# Refining a minibinder against triose-phosphate isomerase

The target is triose-phosphate isomerase from Thermogymnomonas acidicola.

Target sequence: MADTLYIVNLKHYRNAVGRSFRSFMESMGRFRHVENVVFAIPHVNFPDAHAMDGFRFFAQDIDPSGFGAYTGSVSMDVAMEYGISGTLLNHSERRVSDERIASVVQRAASLSFDVVLCARDAEEVRRFSSLNCRYIAYEPPELIGGNISVSTARPEVIRQAVEIARASGKSLLVGAGIKSRGDVEKSIDLGASGILVASGVVLANSPPDALSSLIV

Starting binder sequence: GVHYENYDEIDYDGLSDEEREELFEEATERLDELLAEHRQSDDPQERAELMEEIFYVFIHSTKA

A model of the two together, with the target as the first chain:
Amino acid sequence: MADTLYIVNLKHYRNAVGRSFRSFMESMGRFRHVENVVFAIPHVNFPDAHAMDGFRFFAQDIDPSGFGAYTGSVSMDVAMEYGISGTLLNHSERRVSDERIASVVQRAASLSFDVVLCARDAEEVRRFSSLNCRYIAYEPPELIGGNISVSTARPEVIRQAVEIARASGKSLLVGAGIKSRGDVEKSIDLGASGILVASGVVLANSPPDALSSLIV
Amino acid sequence: GVHYENYDEIDYDGLSDEEREELFEEATERLDELLAEHRQSDDPQERAELMEEIFYVFIHSTKA
């Protein structure tokens, strides 16, 4: 992945998901066929996503299960049938056990399904660096929801995390508090491979303009 | 500056802001040295041992 990756996490914002999903994604039409822009969407919108060619979609969470007696799961295999090509996992809003993380990562690797494994601290960066997935997203909780981006608050920690992830064969993504193109440029200067954004794009007055303003 | 031989013995809650900054600077310098050694090594065992030390120092640097 040579270009900076932008992952827009729709979460469950009313204007972007459920019955609003198609209208929201139509408004994002300028990002069709833009390979370095990904939308992480709730599973109820997978069928809608399938009908909307040209976008890259990830799940927001996934179970390692395929087809069969898996009542209530979000099946990786079913997601892939709708064109979902990867997932966020272990996001701070939905933490996942070590056992499930390992199962998802192992199965995803065999299926060429991408996993963005969210780490909240250095210990999780260490633990996740041994797993066979391409991406670690570093999002320390003390910076979530604030007005200060992670890259501004502790730039040396981000640089360290990037270099450590790279040494382990991983690409590091930065989230939490990305508000401006300057925040993205700082993250890239520190060596990050991409960024995660949510409300700064999804809840903006014009989400497509907000996302365009972040892309370097 | 301050030099720590065993990060496990540090009482992070008891450090002053200046002591925290000195610890962070020392750990950062050590991480840079270890990362450089890791980049130059082509021995898989040496690389694995370096990564173990790198993670150890990194975890403690983030506590400062």
């Amino acid at each position: 992945m040579a270009d900076t990756l932008y992952i827009v996490n729709l979460k469950h914002y009313r204007n972007a998901v459920g019955r609003s999903f198609r209208s929201f994604m139509e408004s994002m039409g300028r990002f069709r066929h833009v390979e370095n822009v990904v939308f992480a969407i709730p599973h109820v919108n997978f069928p809608d996503a399938h009908a909307m060619d040209g976008f890259r979609f990830f799940a927001q969470d996934i179970d390692p299960s395929g087809f069969g007696a898996y009542t209530g799961s979000v099946s990786m295999d079913v997601a892939m049938e709708y064109g979902i090509s990867g997932t966020l996992l272990n996001h701070s809003e939905r933490r996942v056990s070590d056992e499930r993380i390992a199962s998802v990562v192992q199965r995803a690797a065999s299926l060429s399904f991408d996993v963005v494994l969210c780490a909240r601290d250095a210990e999780e960066v260490r633990r996740f660096s041994s797993l066979n997935c391409r991406y670690i997203a570093y999002e320390p909780p003390e910076l979530i929801g604030g007005n200060i981006s992670v890259s501004t608050a502790r730039p040396e920690v981000i640089r360290q995390a990037v270099e450590i992830a790279r040494a382990s064969g991983k690409s590091l993504l930065v989230g939490a508090g990305i508000k401006s193109r300057g925040d993205v440029e700082k993250s890239i200067d520190l060596g990050a491979s991409g960024i995660l954004v949510a409300s700064g794009v999804v809840l903006a007055n014009s989400p497509p303009d907000a996302l365009s303003s972040l892309i370097v | 500056g301050v030099h720590y031989e065993n990060y496990d013995e540090i009482d992070y809650d008891g450090l002053s802001d200046e002591e925290r900054e000195e610890l962070f600077e020392e750990a950062t310098e050590r991480l840079d040295e270890l990362l450089a050694e890791h980049r130059q090594s082509d021995d898989p065992q040496e690389r694995a041992e370096l990564m173990e030390e790198i993670f150890y120092v990194f975890i403690h640097s983030t506590k400062a």

Every structure and every effect on binding described here is a computational prediction, not a measurement.

## Step 1: F24Y, T28S, S61L

The binder replacements F24Y and T28S in helix 1 and S61L in helix 2 are together predicted to be beneficial. Y24 lies against target R154 and V157, where F24 met E156 and V157. S28 keeps the hydrogen bond that T28 made to target Q160 and adds a backbone one. L61 gives up serine's bond to Q160 and only grazes the target, while binder D32 gains a bond to that glutamine. Richer hydrogen bonding around Q160 may explain the gain, though no replacement can be credited alone. All three enter the running best.

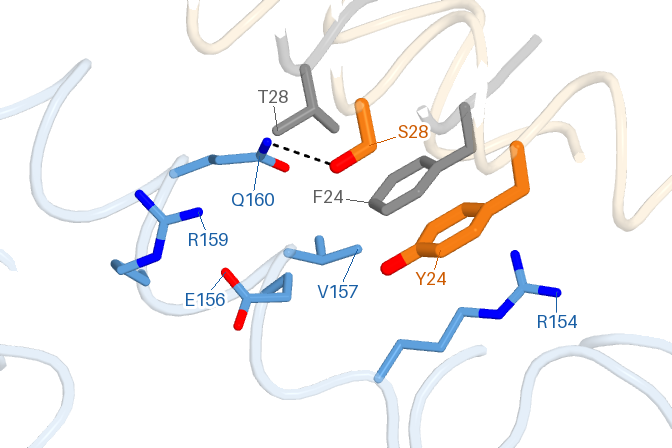
F24Y and T28S near target R154, E156, V157 and Q160, with old side chains gray, new ones orange and target residues blue. These views use one predicted model apiece and draw its polar contacts as dashes; the discussion ignores those that don't recur across predictions.

## Step 2: L31P, K63Q

Replacing binder L31 with proline and K63 with glutamine is predicted to be very damaging. L31 rests on target Q160 and I164, K63 has no stable contact, and the variant cannot be placed reliably on the target. Proline lacks the backbone NH that a helix needs, so disruption of helix 1 is the likelier cause. Neither replacement is kept.

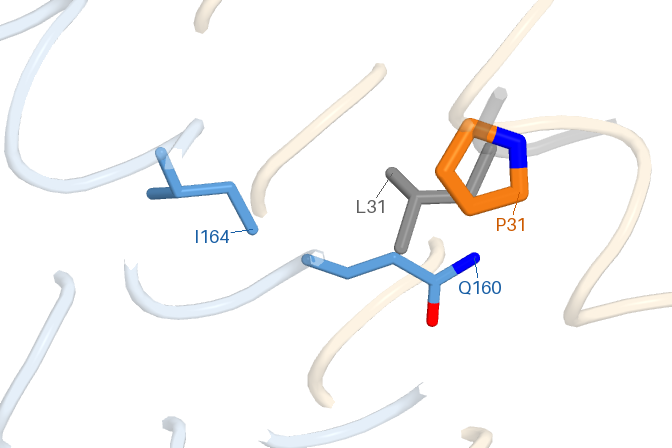
L31P beside target Q160 and I164, with the variant laid onto the earlier design's pose.

## Step 3: D32W, M51W, I59Q

With D32W, M51W and I59Q, the modelled interface deteriorates sharply, leaving no convincing bound arrangement. In the running best, binder D32 forms a salt bridge with target R159 and a hydrogen bond to Q160. On helix 2, M51 covers target A167, and I59 meets A122 and E123. Two bulky tryptophans may crowd the interface, but their effects cannot be separated from that of Q59. The set is dropped.

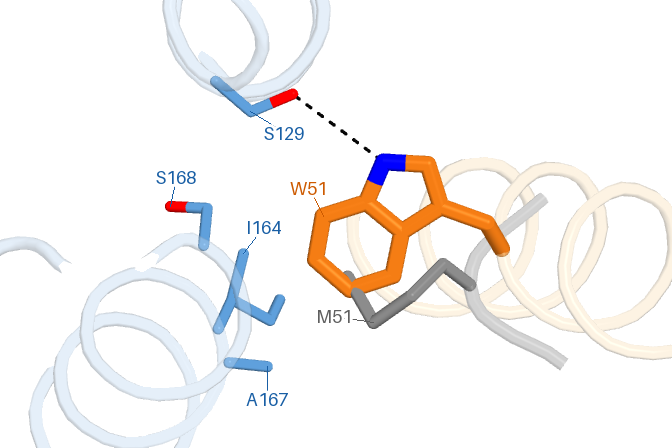
M51W near target S129, I164, A167 and S168.

## Step 4: D17L, F55M

The pair D17L and F55M is predicted to weaken binding greatly. Binder D17, in helix 1, makes no lasting target contact, whereas F55, in helix 2, spreads across target V125, R126, S129 and I164. The variant has no dependable docking position, perhaps because a flexible methionine cannot stand in for a broad, rigid ring. The running best is unchanged.

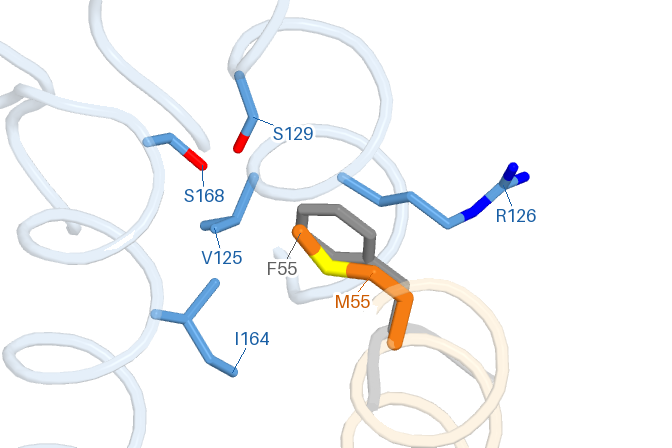
F55M among target V125, R126, S129 and I164.

## Step 5: F55Y, I59W

F55Y and I59W, both in binder helix 2, are predicted to be advantageous. Y55 loses contact with target V125 but stays against R126 and I164, and it hydrogen bonds to S129. W59 rests on target A122, where I59 also reached E123.

Helix 1 adjusts too: binder Y24 bonds to the backbone of target E156, and S28 also bonds to that glutamate, while some packing on target V157, I164 and A167 disappears. Tyrosine plausibly suits position 55 by keeping the ring and offering a hydroxyl to a polar neighbour, although W59 may contribute as well. Both are carried forward.

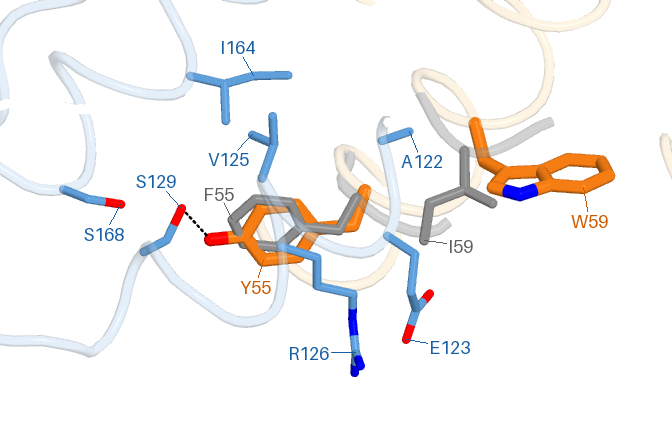
F55Y and I59W facing target A122, R126, S129 and I164.

## Step 6: L31Y, E52R

A severely deleterious effect is predicted for L31Y with E52R. Binder L31 lies on target Q160, and E52, in helix 2, forms a salt bridge with target R126. No trustworthy complex emerges for the variant. Arginine would turn that attraction into repulsion, and tyrosine may be too large for the leucine's place. Both are discarded.

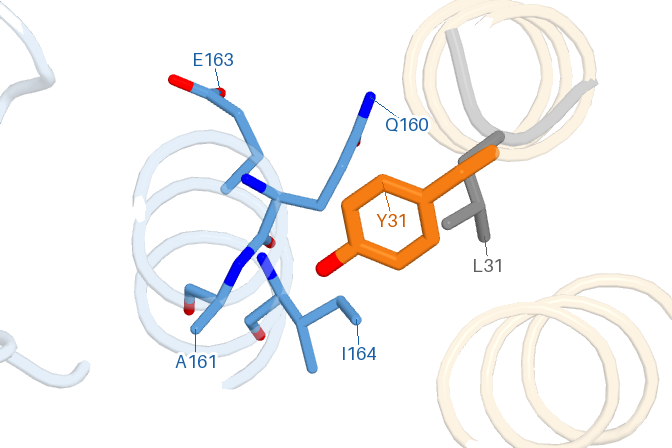
L31Y near target Q160, E163 and I164, with the variant overlaid on the earlier design's pose.

## Step 7: Y24F, S28V

Y24F and S28V, which each remove a hydroxyl from binder helix 1, are predicted to be highly harmful. F24 packs against target R154, E156 and V157 but lacks tyrosine's bond to the E156 backbone. V28 still touches E156, yet loses the bonds that S28 made to target E156, R159 and Q160. New contacts from binder H38 to target A167 and from Y55 to S168 do not compensate. This polar patch appears to need hydrogen bonding partners, and the running best retains Y24 and S28.

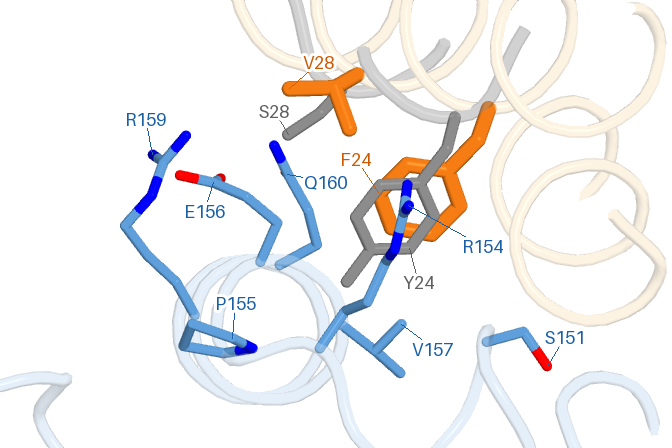
Y24F and S28V opposite target R154, E156, R159 and Q160.

## Step 8: H3D, D32T, Q45E

The combination H3D, D32T and Q45E is predicted to be neutral. Binder positions 3, in a loop, and 45, in helix 2, have no stable target contact before or after. T32 preserves the hydrogen bond to target Q160 but cannot form aspartate's salt bridge with R159. The bond from binder S28 to R159 and the bridge from E52 to target R126 also vanish, while L35 gains contact with target I164. Those salt bridges therefore seem dispensable in this setting. The running best stays as it is.

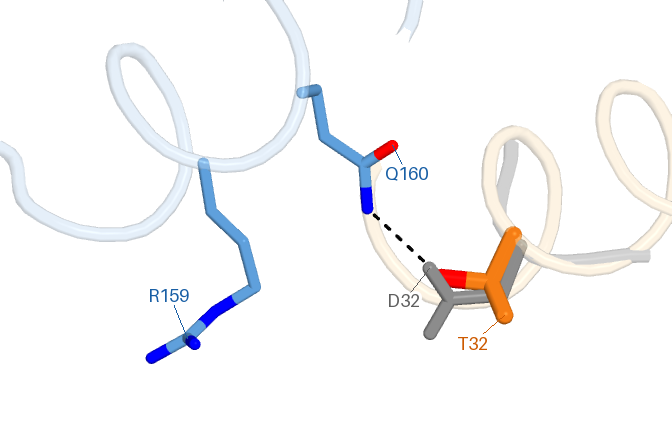
D32T beside target R159 and Q160.

## Step 9: D32T, L35P

When D32T is paired with L35P, the modelled interface deteriorates drastically. Binder D32 engages target R159 and Q160, and L35 leans on E163, but the variant finds no reliable placement. Since T32 was tolerated in step 8, suspicion falls on proline, which probably distorts helix 1 where it faces the target. The pair is not adopted.

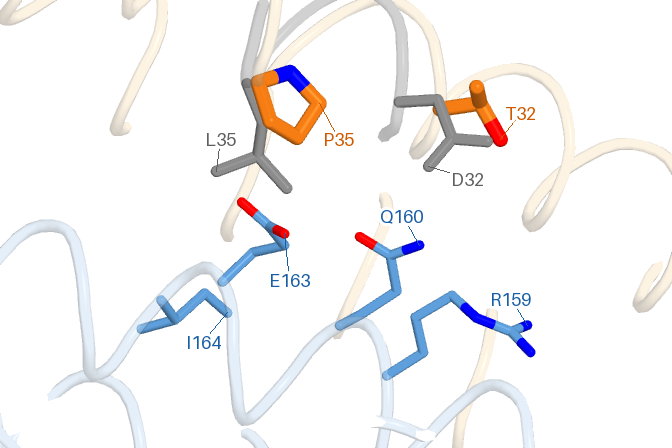
L35P and D32T near target R159, Q160, E163 and I164.

## Step 10: S28H, W59R

S28H together with W59R is predicted to weaken binding substantially. Binder S28 bonds to target E156, R159 and Q160, and W59 covers A122; the variant's position on the target is uncertain. Histidine may not fit the space that serine occupies, and arginine would bring positive charge to the helix face that meets target R126. Neither goes forward.

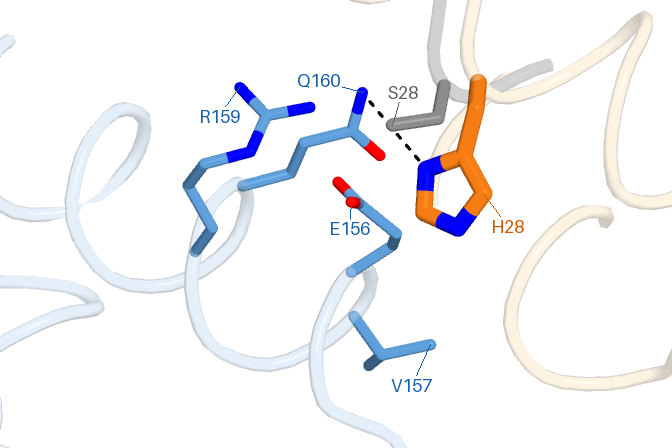
S28H near target E156, V157, R159 and Q160.

## Step 11: S28T, L61I

The conservative replacements S28T and L61I are predicted to be strongly deleterious. T28 bonds only to target Q160, abandoning serine's links to E156 and R159. I61 likewise meets only Q160, whereas L61 in the running best also packs on target V157 and makes a backbone bond to R154. Binder Y24 and D32 lose their bonds to target E156 and Q160, respectively.

Both new side chains branch next to the backbone, which may keep the helices from settling closely against the target. S28 and L61 remain.

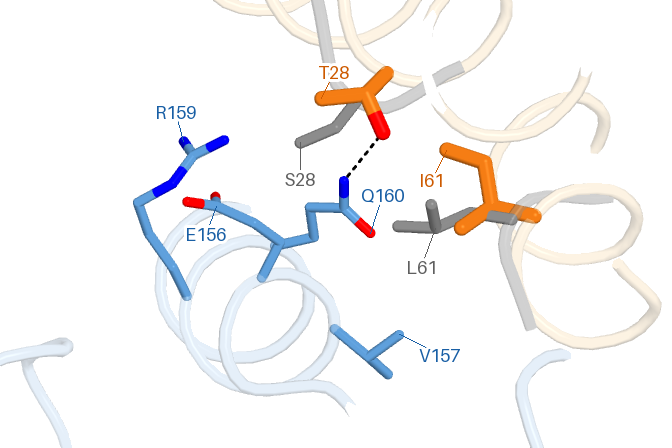
S28T and L61I around target E156, V157, R159 and Q160.

## Step 12: L35I, F58M

For L35I with F58M, the prediction is a heavily damaging effect, with no credible bound model. Binder L35 touches target E163, while F58, in helix 2, nestles among target A122, V125, V157, Q160, A161 and I164. Losing the ring that fills this largely hydrophobic site is the more obvious explanation, although branched isoleucine may also disturb helix 1. The variant is set aside.

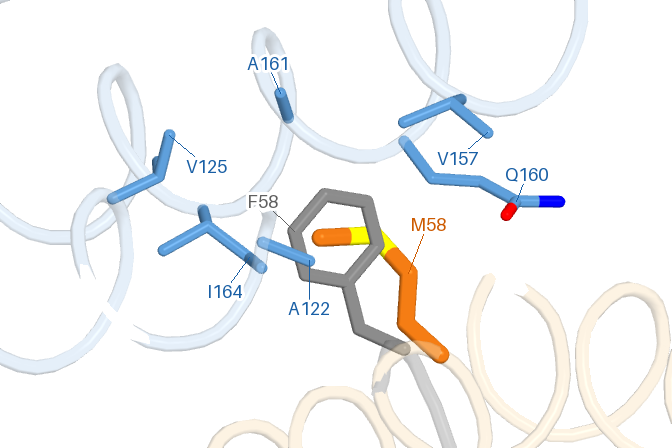
F58M among target A122, V125, V157, Q160, A161 and I164.

## Step 13: Y24S, L61K

Binding is predicted to weaken markedly with Y24S and L61K. Binder Y24 lies along target R154 and E156, and L61 against V157 and Q160, but the variant does not dock convincingly. Serine is probably too short to replace tyrosine's reach, while lysine would put a charge beside hydrophobic V157 and near positive R154. The running best keeps both earlier residues.

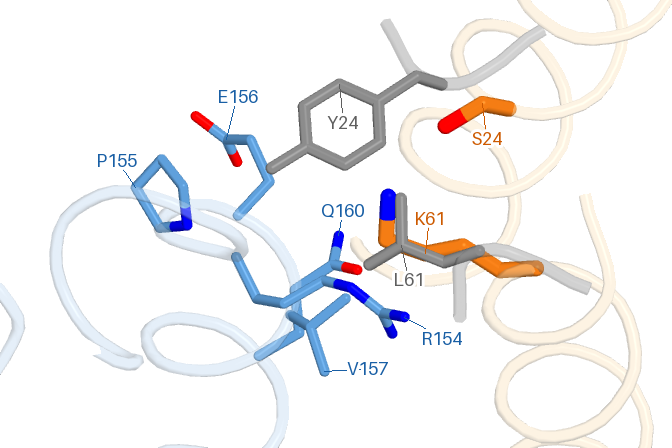
L61K and Y24S near target R154, E156, V157 and Q160.

## Step 14: A27H, D32T

A27H and D32T, both in binder helix 1, are predicted to be helpful. Neither A27 nor H27 makes steady contact with the target. As in step 8, T32 keeps the bond to target Q160 and gives up the bridge to R159, binder S28 also lets go of R159, and L35 reaches target I164.

Similar changes accompanied a neutral outcome there, so the contacts do not explain this gain. H27 may act indirectly, or the other replacements in step 8 may have masked a benefit from T32. Both replacements join the running best.

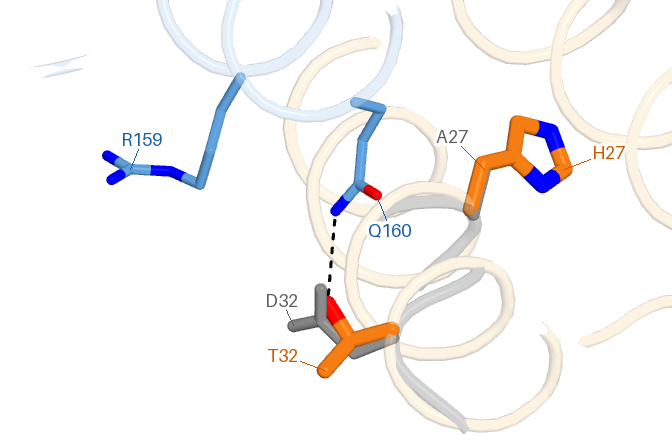
D32T and A27H, shown with target R159 and Q160.

## Step 15: Y24F, R39G, A64K

The modelled interface deteriorates greatly with Y24F, R39G and A64K. F24 lies on target E156 and V157, losing tyrosine's contact with R154 and its bond to the E156 backbone. G39 removes the salt bridge from helix 1 to target E163, and K64, at the binder's end, loses alanine's faint touch on R154. Binder L61 also releases R154, and T62 leaves target V157.

Binder H38 and Y55 gain contacts with target A167 and S168, as in step 7, again without rescuing the design. Polar links lost at both ends of the interface may be responsible. None of these replacements is retained.

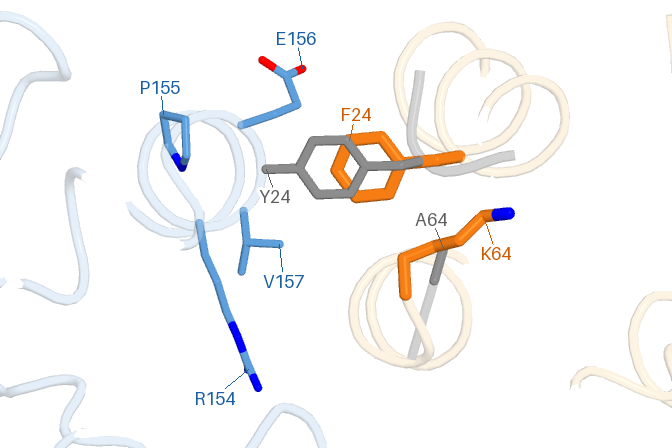
Y24F and A64K near target R154, P155, E156 and V157.

## Step 16: S28V, M51F

Combining S28V and M51F is predicted to be very harmful, and the resulting complex is too uncertain to interpret. Valine cannot make the side-chain bonds that binder S28 offers to target E156 and Q160, and phenylalanine may fit less easily than flexible M51 over target A167. The outcome echoes the other S28V variant, though valine is not tested alone. The running best stands.

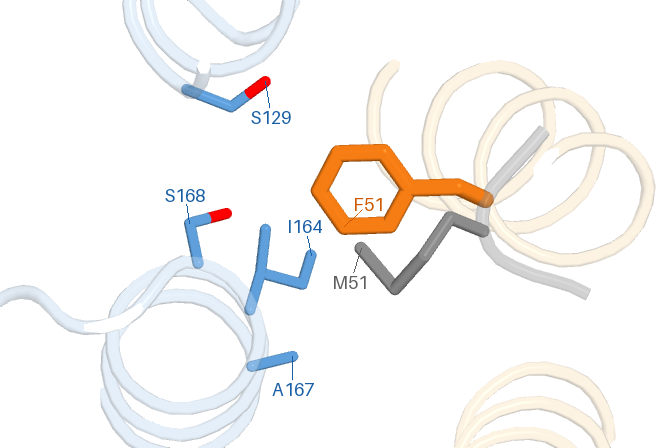
M51F near target S129, I164, A167 and S168.

## Step 17: Y24Q, Y55D, F58W

Y24Q, Y55D and F58W are predicted to be severely damaging, with no well-defined binding arrangement. Q24 removes the ring that lies on target R154 and E156. D55 substitutes a short, charged group for the ring spanning target R126, S129 and I164. W58 may overfill the site around target V125, V157 and A161. Any of these could be decisive, and all are dropped.

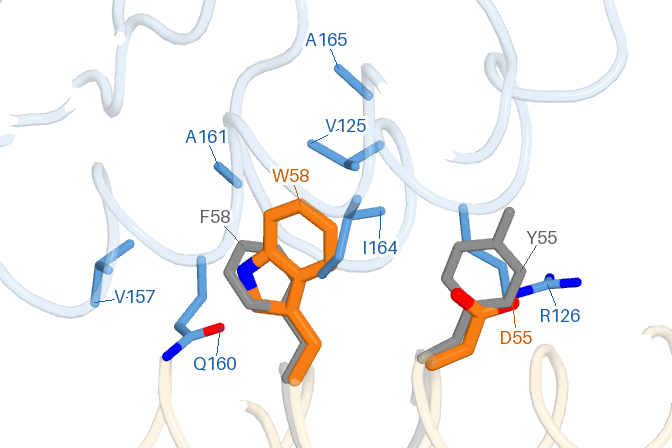
F58W and Y55D near target V125, R126, V157, A161 and I164, with the variant placed on the earlier design's pose.

## Step 18: L31Y, F58H

A large deleterious effect is predicted for L31Y with F58H, and the variant has no reliable position on the target. Binder L31 and F58 both rest on target Q160, with F58 also reaching the surrounding hydrophobic residues. Histidine keeps a ring but is smaller and more polar, which probably suits that site poorly. Y31 may add crowding, as suspected in step 6. Neither is kept.

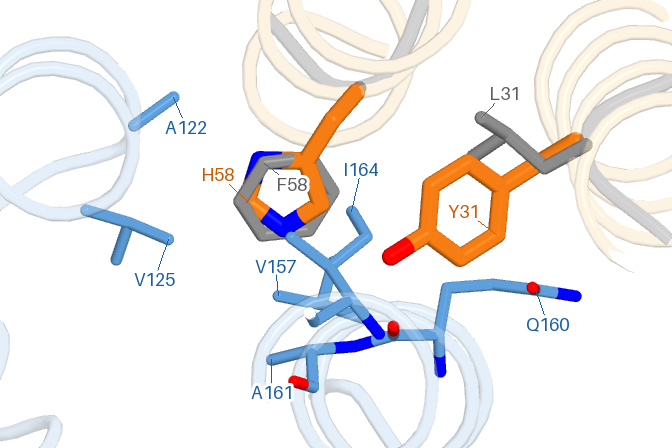
F58H and L31Y near target V125, V157, Q160, A161 and I164, with the variant superimposed on the earlier design's pose.

## What this target wants from a binder

The best design overall comes from step 14 and carries F24Y, A27H, T28S, D32T, F55Y, I59W and S61L. It is predicted to be far better than the starting binder, and its interface is modelled with confidence.

Final binder sequence: GVHYENYDEIDYDGLSDEEREELYEEHSERLTELLAEHRQSDDPQERAELMEEIYYVFWHLTKA

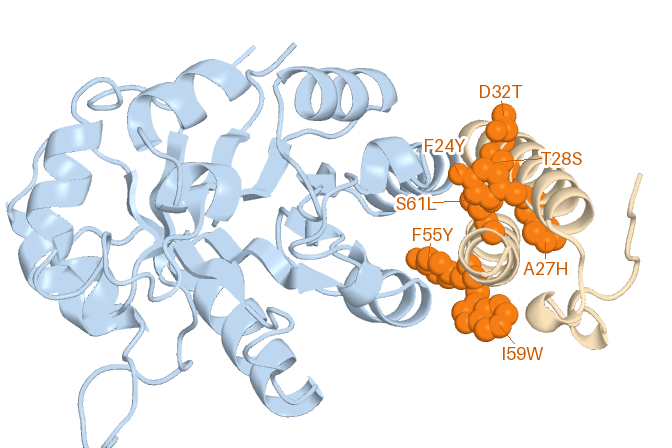
The whole final complex, with the target pale blue, the binder pale orange and side chains that differ from the start as orange spheres.

Because replacements came in groups, the preferences at individual positions are inferences. On binder helix 2, the predictions favor phenylalanine at 58, filling the site lined by target A122, V125, V157, A161 and I164. They favor tyrosine at 55, packing on target R126 and I164 while bonding to S129. Around these rings, binder M51 covers target A167, I54 meets I164, W59 meets A122, and L61 and T62 lie against V157.

On helix 1, the predictions favor tyrosine at 24 to reach the target E156 backbone, and a small, unbranched serine at 28 to bond to E156 and Q160. Threonine at 32 also bonds to Q160, and a salt bridge to target R159 appears unnecessary. Leucines at 31 and 35 pack along target Q160, E163 and I164, with binder R39 pairing with E163.

The predictions argue against prolines within helix 1, larger or branched residues at 28, and bulky rings at 31 or 51. They also disfavor losing the ring at 55, exchanging Y24, F58 or L61 even for similar residues, and placing positive charge near target R126 or R154.